# Mutating an antibody Fv against the Vagococcus protease Prp

The target is the ribosomal processing cysteine protease Prp from Vagococcus.

Target sequence: MIIANFKEANNRYTFSITGHANFDDIGKDIVCAAVSVLTTAIVNEVNRFGVMHENNDESISFSFIAVQTSQSPTDCHLYRLYEMLKENLQEIERQYPENMKVVLE

Starting Fv, with VH and VL each numbered sequentially: VH: QVQLVESGPEMRKPGESLKISCKTSGYSSTNYLIAWVRQLPGKGLQWMGIISLISSDTRYHPSVQGHVTMSTDSSLTTAYLQWSSLKASDTGIYYCARPIQGLQLWLGFDSWGQGTLVTVSS VL: DIQLTQSPDSLAVSLGERATINCKSSQSLLFSLFGKNELAWYQHKSGQPPKLLFFWASTRESGVSDRFSGSGSGTDFTLTIDNLQAEDVALYYCQHGQNFTYNFGQGTKLEIK

Modelled complex:
């Protein structure tokens, strides 16, 4: 099961993702493929706005501070990327509930 | 199409300052990183650090942390490597390179500058 | 911090034979979620900048001869050069790319026997 965690506190937004979909074999797993492409695309964009992700052999994560009411273009972009990632991972969770879980903290 | 062009060879004495440059061309909106890599005499390639041309965020290898400074300018096309006080042990060749981020994380350094020879001697 | 150890430090191989270079990582480079190893191989000839041969351990860069192959996963990786040619004389390096850090192995010198 893939577990994605979204945490918001004190204007800090934290994303982490870990695990395996276990939907099909390596190379055929459409759930792993969908999550991988989506996560990588969003993480690459988050990196462009100055937030370097962290990763190891089991997980990838990023964290940033953004004030939604600031009208800062950077804060708006980062918050939107974070929300896009959450919304799309939740849609994968709805379609594949045994393979994907989104945790909101 | 992507090119990284470094500044020319430099000669300095120990304790002097130095700033070398790497100018990019042909970068797309998805390319924003420059890595610095050196080769000291009799040694292999050593990654020194990375900088974002867009955000100026940096990561340094521990062996050069505090000894060198990476920076960029407002053109968003040029990275700099700078010493406030050179050592004789800094003599070597300094490359800039492009790390590629693909849809599936890092894809290696596909483009390299020609190298800047830095000679530091009494 | 991830360390890469190559073996051997130097290697002499007859023309037309196979050269094998190993790279061992202090930590796994396989992202289990993505199924990719963040490992690259380079060829470095004197007077030239390094040339990327492989990324993700086994994916060949455009323009690299099919005599070269990359294999391995996790902590143990191999670069193989079949039918060795004179132009293959160079230094060879593995490199990892986790957490915006990009350490190289110490290098392997390949020579004609």
């Amino acid at each position: 099961m893939i577990i994605a965690n979204f945490k918001e506190a004190n204007n800090r937004y934290t994303f982490s993702i870990t695990g395996h979909a276990n939907f099909d074999d390596i190379g055929k797993d459409i759930v792993c493929a969908a999550v991988s492409v989506l996560t990588t695309a969003i993480v690459n964009e988050v990196n462009r706005f100055g937030v370097m992700h962290e990763n190891n052999d089991e997980s990838i994560s990023f964290s940033f501070i953004a004030v939604q009411t600031s009208q800062s273009p950077t804060d708006c972009h980062l918050y939107r990327l974070y929300e896009m990632l959450k919304e799309n991972l939740q849609e994968i969770e709805r379609q594949y509930p045994e393979n994907m879980k989104v945790v909101l903290e | 199409q992507v090119q990284l062009v470094e500044s020319g060879p430099e000669m300095r004495k120990p304790g002097e300052s130095l700033k070398i440059s790497c100018k990019t061309s042909g970068y797309s909106s998805t390319n924003y990183l420059i890595a610095w890599v050196r080769q000291l005499p009799g040694k292999g390639l050593q990654w020194m650090g990375i900088i974002s041309l867009i955000s100026s965020d940096t990561r340094y290898h521990p062996s050069v942390q505090g000894h060198v400074t990476m920076s960029t300018d407002s053109s968003l096309t040029t990275a700099y490597l700078q010493w406030s006080s050179l050592k004789a042990s800094d003599t070597g060749i300094y490359y800039c390179a492009r790390p590629i981020q693909g849809l599936q994380l890092w894809l290696g350094f596909d483009s390299w500058g020609q190298g800047t020879l830095v000679t530091v001697s009494s | 911090d991830i360390q890469l150890t190559q073996s051997p430090d130097s290697l002499a191989v007859s023309l037309g034979e196979r050269a094998t270079i190993n790279c061992k990582s202090s930590q796994s480079l396989l992202f289990s979620l993505f199924g990719k190893n963040e490992l690259a191989w380079y060829q470095h000839k004197s007077g030239q900048p390094p040339k990327l041969l492989f990324f993700w351990a086994s994916t060949r860069e455009s323009g690299v001869s099919d005599r070269f192959s990359g294999s391995g996963s996790g902590t143990d990786f191999t670069l193989t050069i079949d039918n060795l040619q004179a132009e293959d004389v160079a230094l060879y390096y593995c490199q990892h790319g986790q957490n915006f850090t990009y350490n190289f192995g110490q290098g392997t010198k390949l020579e004609i026997k």

All structures and effects described here are model predictions, untested by experiment.

## Trial 1: F to L at VL position 100

VL F100, in CDR-L3, rests against the target's loop residues M52 and H53. Following its mutation to L, the complex shows impaired predicted binding.

The model cannot place the variant reliably, so its contacts are unknown. Leucine is still hydrophobic, which suggests that the site favors the size or flat face of an aromatic ring. The starting design remains the best design so far.

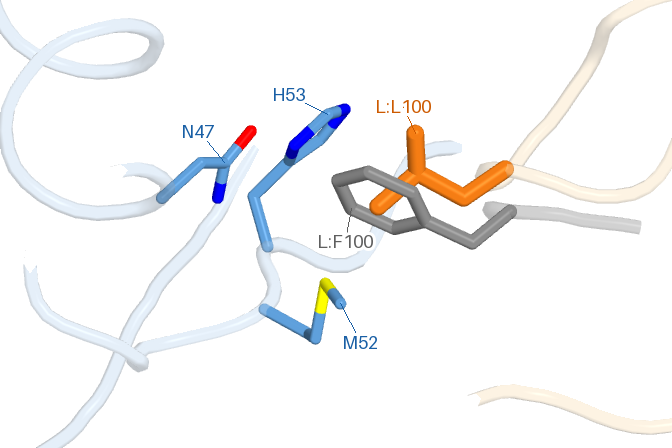
F to L at VL position 100 beside target N47, M52 and H53, with the old side chain in gray, the new one in orange and target residues in blue. In every panel, a dashed line is a polar contact in that particular model; some don't hold up in repeat predictions, and the text doesn't count them.

## Trial 2: G to W at VH position 102

VH G102, in CDR-H3, hydrogen-bonds through its backbone to N44 on a target helix. Judged against the best design so far, W here confers greatly diminished predicted binding.

No dependable pose emerges. Glycine lets a backbone approach a surface closely, and the large indole probably leaves no room for that approach. G102 stays.

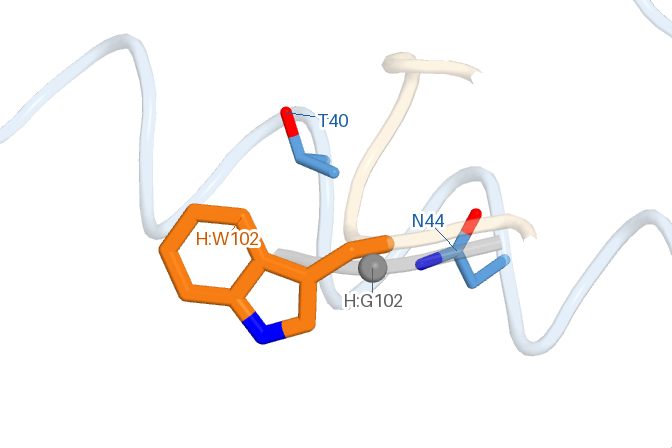
G to W at VH position 102, overlaid on the earlier pose near target T40 and N44.

## Trial 3: F to G at VL position 100

This mutation removes the VL side chain that lies against target M52 and H53. Were the binder to take it on, the expected result would be a large loss of binding.

The pose is again uncertain. Glycine fares worse than leucine did, consistent with a site that rewards nonpolar surface, although a looser CDR-L3 could also contribute. F100 stays.

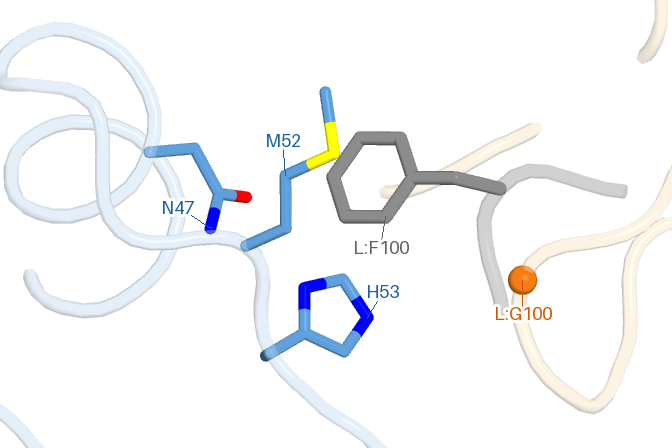
F to G at VL position 100, overlaid on the earlier pose near target N47, M52 and H53.

## Trial 4: G to D at VH position 102

Here a short, acidic residue replaces the VH glycine whose backbone bonds to target N44. If this mutation is made, predicted binding is likely to be poorer.

The model finds no convincing placement. Since both D and W lose ground, the likely common problem is having a side chain here at all, whether through crowding or through restricting the loop's shape. The mutation is dropped.

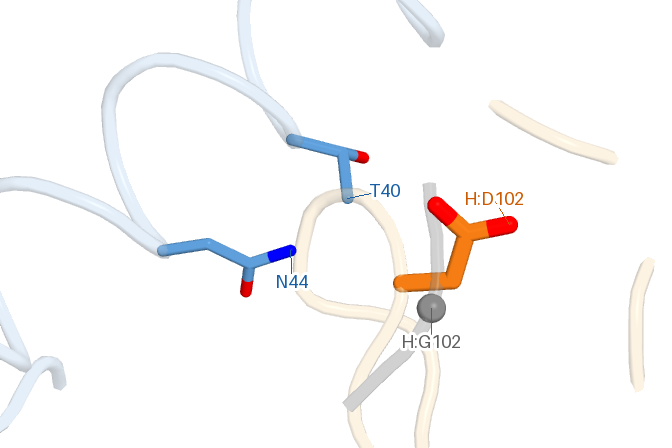
G to D at VH position 102, overlaid on the earlier pose near target T40 and N44.

## Trial 5: F to D at VL position 31 and L to D at VL position 33

In CDR-L1, VL F31 lies against target N56 and D57, while VL L33 touches target I2 and I17. The predicted binding outlook with D at both positions is negative.

The variant has no trustworthy pose. Carboxylates are poor partners for isoleucines and may repel target D57, but we cannot divide the blame between the mutations. Neither is kept.

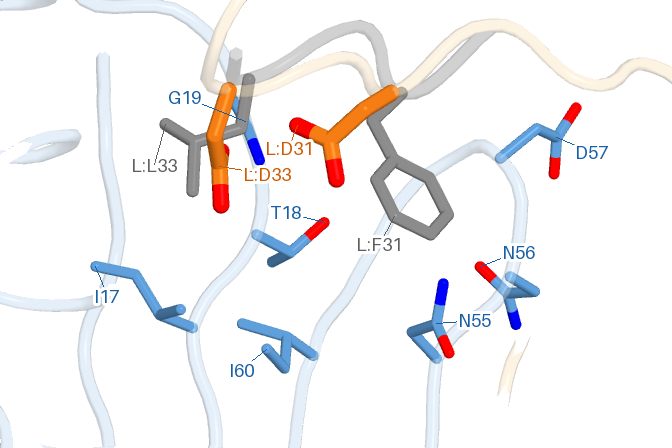
F to D at VL position 31 and L to D at VL position 33, overlaid on the earlier pose near target residues including I17, N56 and D57.

## Trial 6: T to Q at VH position 30

VH T30, in CDR-H1, only grazes R48 on a target helix. Should the binder carry Q here, its affinity is predicted to hold about steady.

VH Q30 makes the same marginal contact. The position probably lies at the rim of the interface, where a longer polar side chain can remain in water. The starting design is still the best design so far.

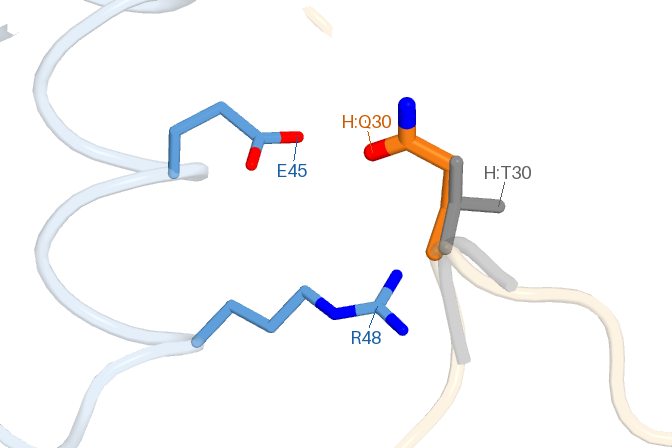
T to Q at VH position 30, near target E45 and R48.

## Trial 7: L to F at VH position 33 and E to Q at VL position 38

VH L33, in CDR-H1, has no consistent contact with the target, and VL E38 hydrogen-bonds to target N55. Following both mutations, the complex shows improved predicted binding.

VH F33 now lies against target N47 and M52, while VL Q38 loses the bond to N55. Elsewhere, VH S55 bonds to the backbone of target G50, the VL L33 backbone bonds to target S36, and VH Y32 leaves target N47 and R48.

The ring may fill space that leucine could not, and removing a charge near the target's acidic E54 to E58 loop may also help. Neither mutation is tested alone, so the credit is shared. Both carry forward into the new best design so far.

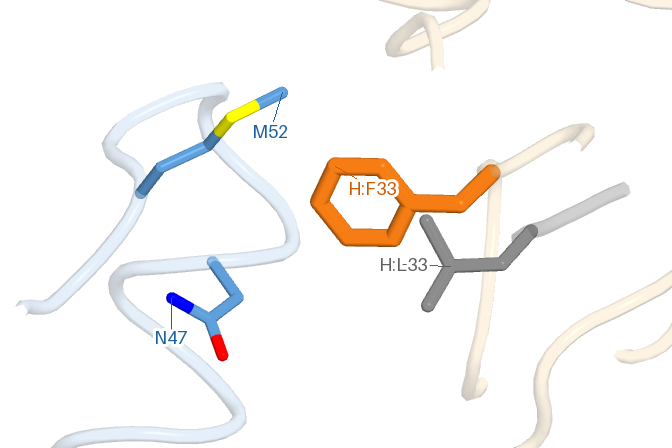
L to F at VH position 33, with target N47 and M52.

## Trial 8: S to N at VL position 28

VL S28, in CDR-L1, sits against the target's loop residue D57. Judged against the best design so far, N here confers greatly improved predicted binding.

VL N28 keeps that contact and adds a hydrogen bond to D57, while VH L105 gains contact with target V43. Asparagine reaches farther than serine and its amide is a good donor for aspartate, which plausibly explains the gain. This variant becomes the best design so far.

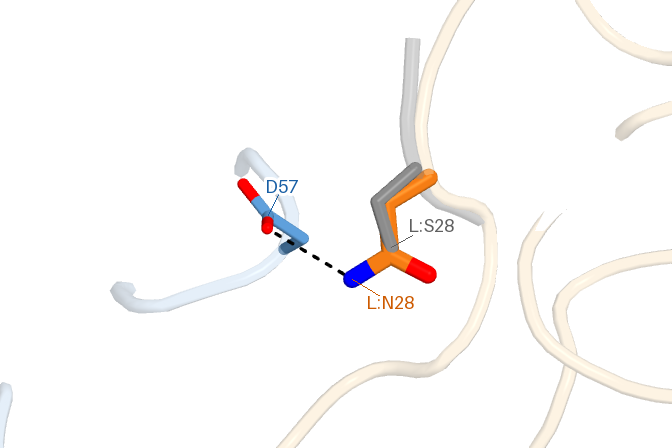
S to N at VL position 28, with target D57.

## Trial 9: R to L at VH position 59

VH R59, in CDR-H2, lies along target M52 and hydrogen-bonds to the backbone of target H53. Were the binder to take on L here, the expected result would be a large loss of binding.

VH L59 still touches M52 but cannot form the hydrogen bond. Nonpolar contact alone appears insufficient, and arginine's charge may also suit the nearby acidic loop. R59 stays.

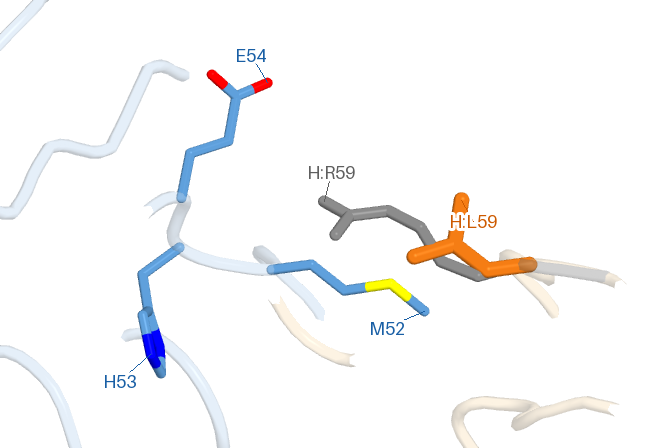
R to L at VH position 59, with target M52, H53 and E54.

## Trial 10: R to H at VH position 59

The same VH arginine, with its contact to target M52 and bond to the H53 backbone, now becomes histidine. If this mutation is made, predicted binding is likely to be much poorer.

VH H59 retains only the M52 contact, and VL F100 loses touch with target N47. Histidine can donate a hydrogen bond, but it is shorter and usually uncharged. Together with leucine, it suggests that arginine's reach, charge or both matter. The mutation is dropped.

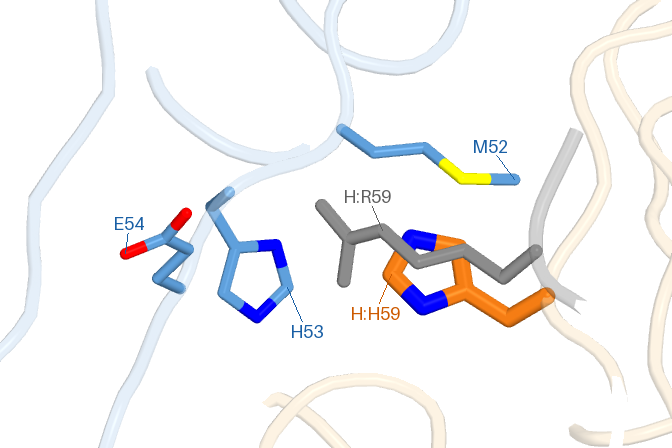
R to H at VH position 59, with target M52, H53 and E54.

## Trial 11: F to T at VL position 34

VL F34, in CDR-L1, presses against S36 and T39 on a target helix and I60 on a strand. The predicted binding outlook with T here is positive.

VL T34 only brushes target S36 and T40, and VH L105 loses its contact with target V43. The contacts do not explain the gain, though a small polar residue might relieve crowding beside the helix. T34 carries forward into the new best design so far.

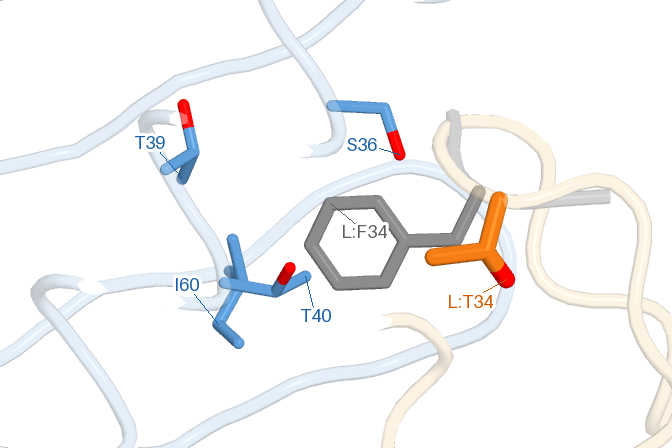
F to T at VL position 34, with target S36, T39, T40 and I60.

## Trial 12: L to I at VH position 103

VH L103, in CDR-H3, bonds through its backbone to target T40 and rests its side chain on target A41. Should the binder carry I here, its affinity is expected to stay about level.

VH I103 keeps the backbone bond and gives up the A41 contact. The main chain therefore seems more important than the exact branching of the side chain. L103 stays.

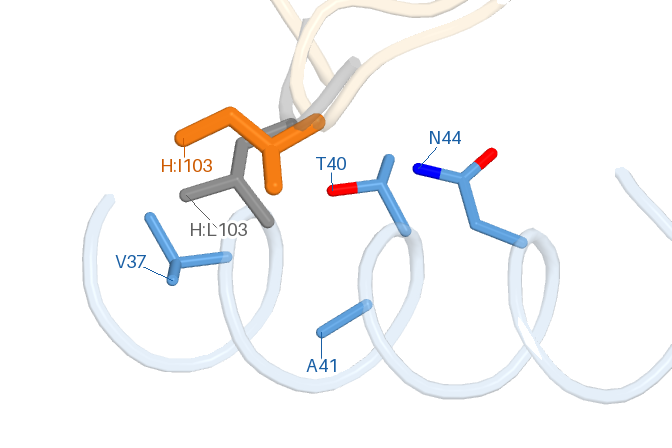
L to I at VH position 103, with target V37, T40, A41 and N44.

## Trial 13: D to S at VH position 57 and Q to T at VH position 101

VH D57, in CDR-H2, lightly touches target G50 and M52, while VH Q101, in CDR-H3, hydrogen-bonds to target N44 and N47. Following both mutations, the complex shows essentially unchanged predicted binding.

VH S57 sits against G50 and bonds to its backbone, taking over contacts that VH S55 loses. VH T101 only skims N44. Either gains and losses cancel or Q101's bonds contribute little, and this pairing cannot tell us which. Neither mutation is kept.

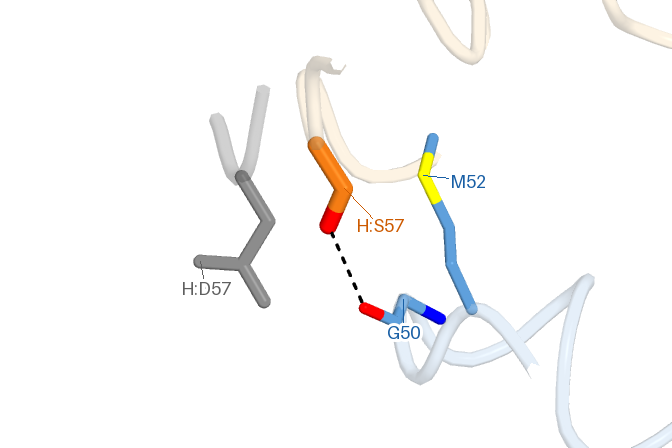
D to S at VH position 57, with target G50 and M52.

## Trial 14: G to Y at VH position 102 and N to Y at VL position 99

The backbone of VH G102 bonds to target N44. VL N99, in CDR-L3, lies against target E54 and hydrogen-bonds with target N55, with both residues' backbones taking part. Judged against the best design so far, Y at both positions confers greatly diminished predicted binding.

The model settles on no reliable pose. The earlier results at VH 102 make that tyrosine a plausible culprit, but the effect of VL Y99 cannot be separated from it. Both are dropped.

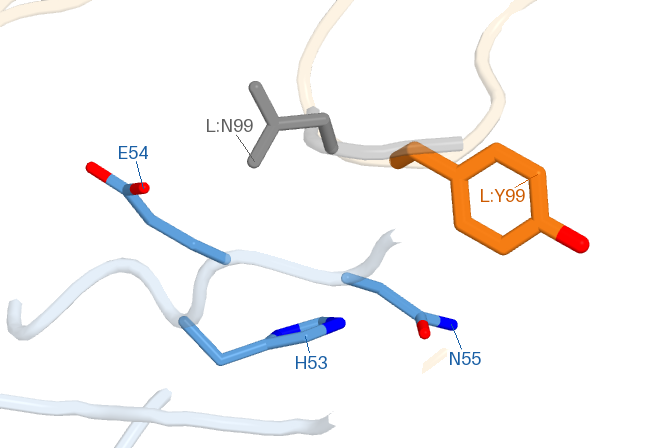
N to Y at VL position 99, with target H53, E54 and N55.

## Trial 15: L to K at VL position 30 and L to T at VL position 33

VL L30 makes only glancing contact with target D57. VL L33 lies against target S36 and T39 and bonds to S36 through its backbone. Were the binder to take on both mutations, the expected result would be a large loss of binding.

The pose shifts. VL K30 finds no lasting partner, and VL T33 now touches and hydrogen-bonds to target D57. VH F33 and VH S52 gain contact with target G50, but the bonds from VH G102 to N44 and from VL N28 to D57 disappear, as does VH L105's contact with T40.

The new contacts apparently fail to replace the old anchors, though either mutation could drive the shift. Neither is kept.

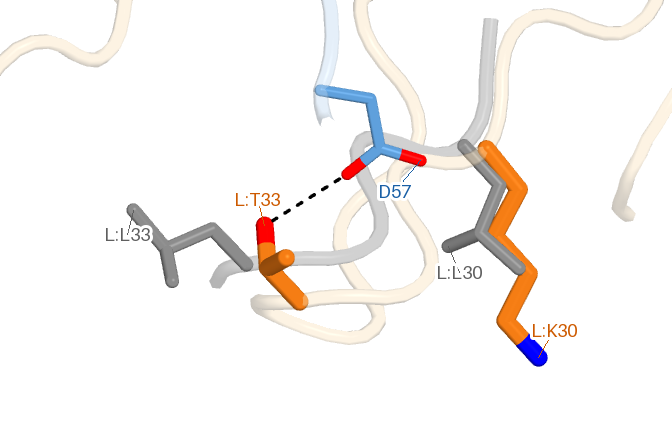
L to K at VL position 30 and L to T at VL position 33 near target D57, with the old binder overlaid on the new pose.

## Trial 16: N to M at VL position 99

VL N99, which touches target E54 and bonds with target N55, now changes on its own. If M is placed here, predicted binding is likely to be much poorer.

VL M99 keeps its own backbone bond to N55 but loses the bond to N55's backbone and the contact with E54. A new salt bridge between VH R59 and target E54 does not compensate. This polar loop probably favors a compact amide over a long nonpolar side chain, and N99 stays.

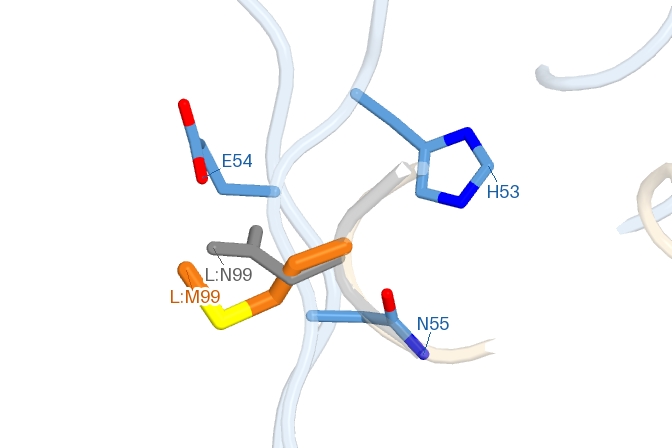
N to M at VL position 99, with target H53, E54 and N55.

## Trial 17: T to E at VH position 30

VH T30 is still only just within reach of target R48. The predicted binding outlook with E here is roughly neutral.

VH E30 bonds to R48 through its backbone, with no salt bridge despite the opposite charges. As with glutamine, the side chain seems to matter little at this edge. T30 stays.

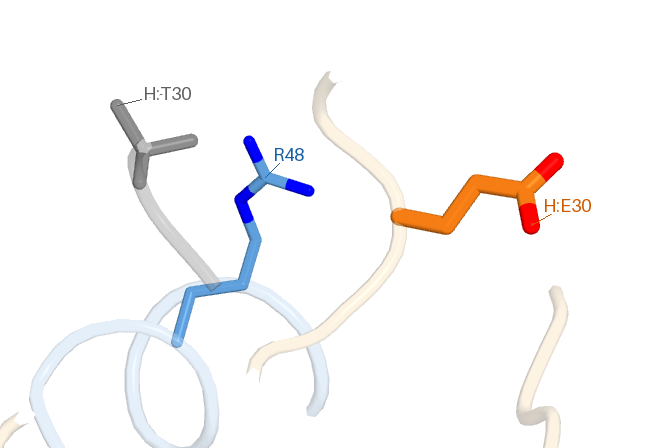
T to E at VH position 30 near target R48, with the old binder overlaid on the new pose.

## Trial 18: T to W at VH position 30 and N to E at VL position 28

VH T30 grazes target R48, while VL N28 touches and hydrogen-bonds to target D57. Should the binder carry both mutations, its affinity is predicted to fall.

Neither new residue holds a contact with the target. Elsewhere, VH I54 meets target G50, VH D57 meets target M52, and VL F31 meets target N56. Replacing a donor with a negative charge beside target D57 is the likelier cause, since VH 30 tolerated Q and E, but tryptophan's bulk may contribute. Both mutations are dropped.

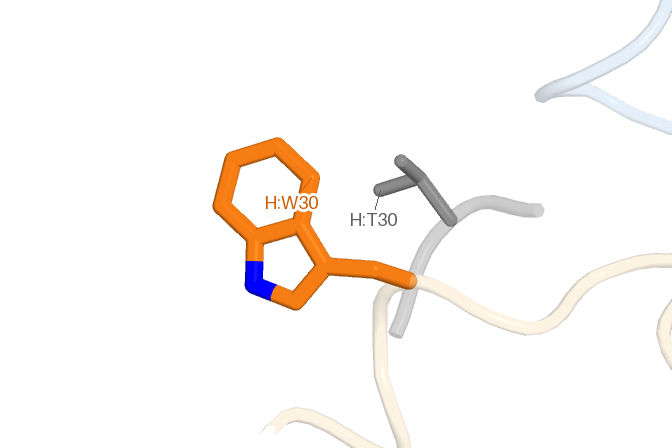
T to W at VH position 30, with the old binder overlaid on the new pose and no target residue close enough to draw.

## The overall best design

The best design is the one from trial 11. It carries L to F at VH position 33, and S to N, F to T and E to Q at VL positions 28, 34 and 38. Its predicted binding is far better than the starting design's, and the model is confident in its interface.

Final sequence: VH: QVQLVESGPEMRKPGESLKISCKTSGYSSTNYFIAWVRQLPGKGLQWMGIISLISSDTRYHPSVQGHVTMSTDSSLTTAYLQWSSLKASDTGIYYCARPIQGLQLWLGFDSWGQGTLVTVSS VL: DIQLTQSPDSLAVSLGERATINCKSSQNLLFSLTGKNQLAWYQHKSGQPPKLLFFWASTRESGVSDRFSGSGSGTDFTLTIDNLQAEDVALYYCQHGQNFTYNFGQGTKLEIK

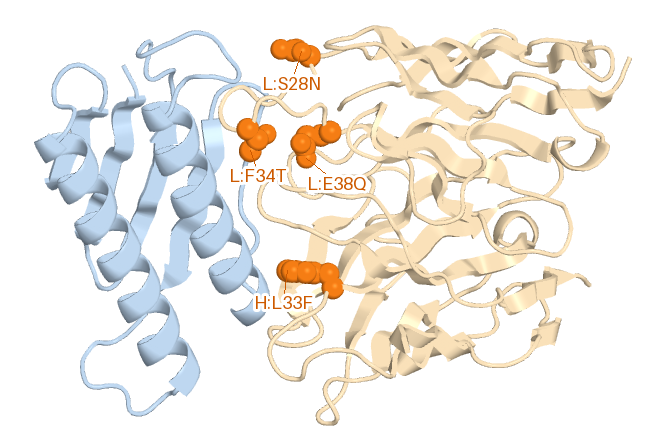
The whole final complex, with the target in pale blue, the binder in pale orange and the side chains that differ from the start as orange spheres.

## What this target wants from a binder

Along the target's helix, the predictions favor a close approach by CDR-H3, with the backbones of VH 102 and 103 bonding to target N44 and T40. VH 102 does best as glycine, while VH 103 accepts L or I.

Around target N47, M52 and H53, they favor an aromatic ring at VL 100 and arginine at VH 59. Phenylalanine at VH 33 fits this patch too, although its benefit appears only together with Q at VL 38.

At the acidic loop from target E54 to E58, they favor compact, neutral hydrogen-bonding side chains: asparagine at VL 28 for D57 and at VL 99 for N55. Nearby, hydrophobic VL F31 and L33 are best retained, on the evidence of paired mutations only, while VL 34 does better as threonine than as phenylalanine. VH 30 offers little to gain.

The predictions argue against adding a side chain at VH 102, shrinking VL F100, shortening VH R59 or making VL 99 nonpolar. More tentatively, they disfavor acidic residues in CDR-L1 where it faces target D57.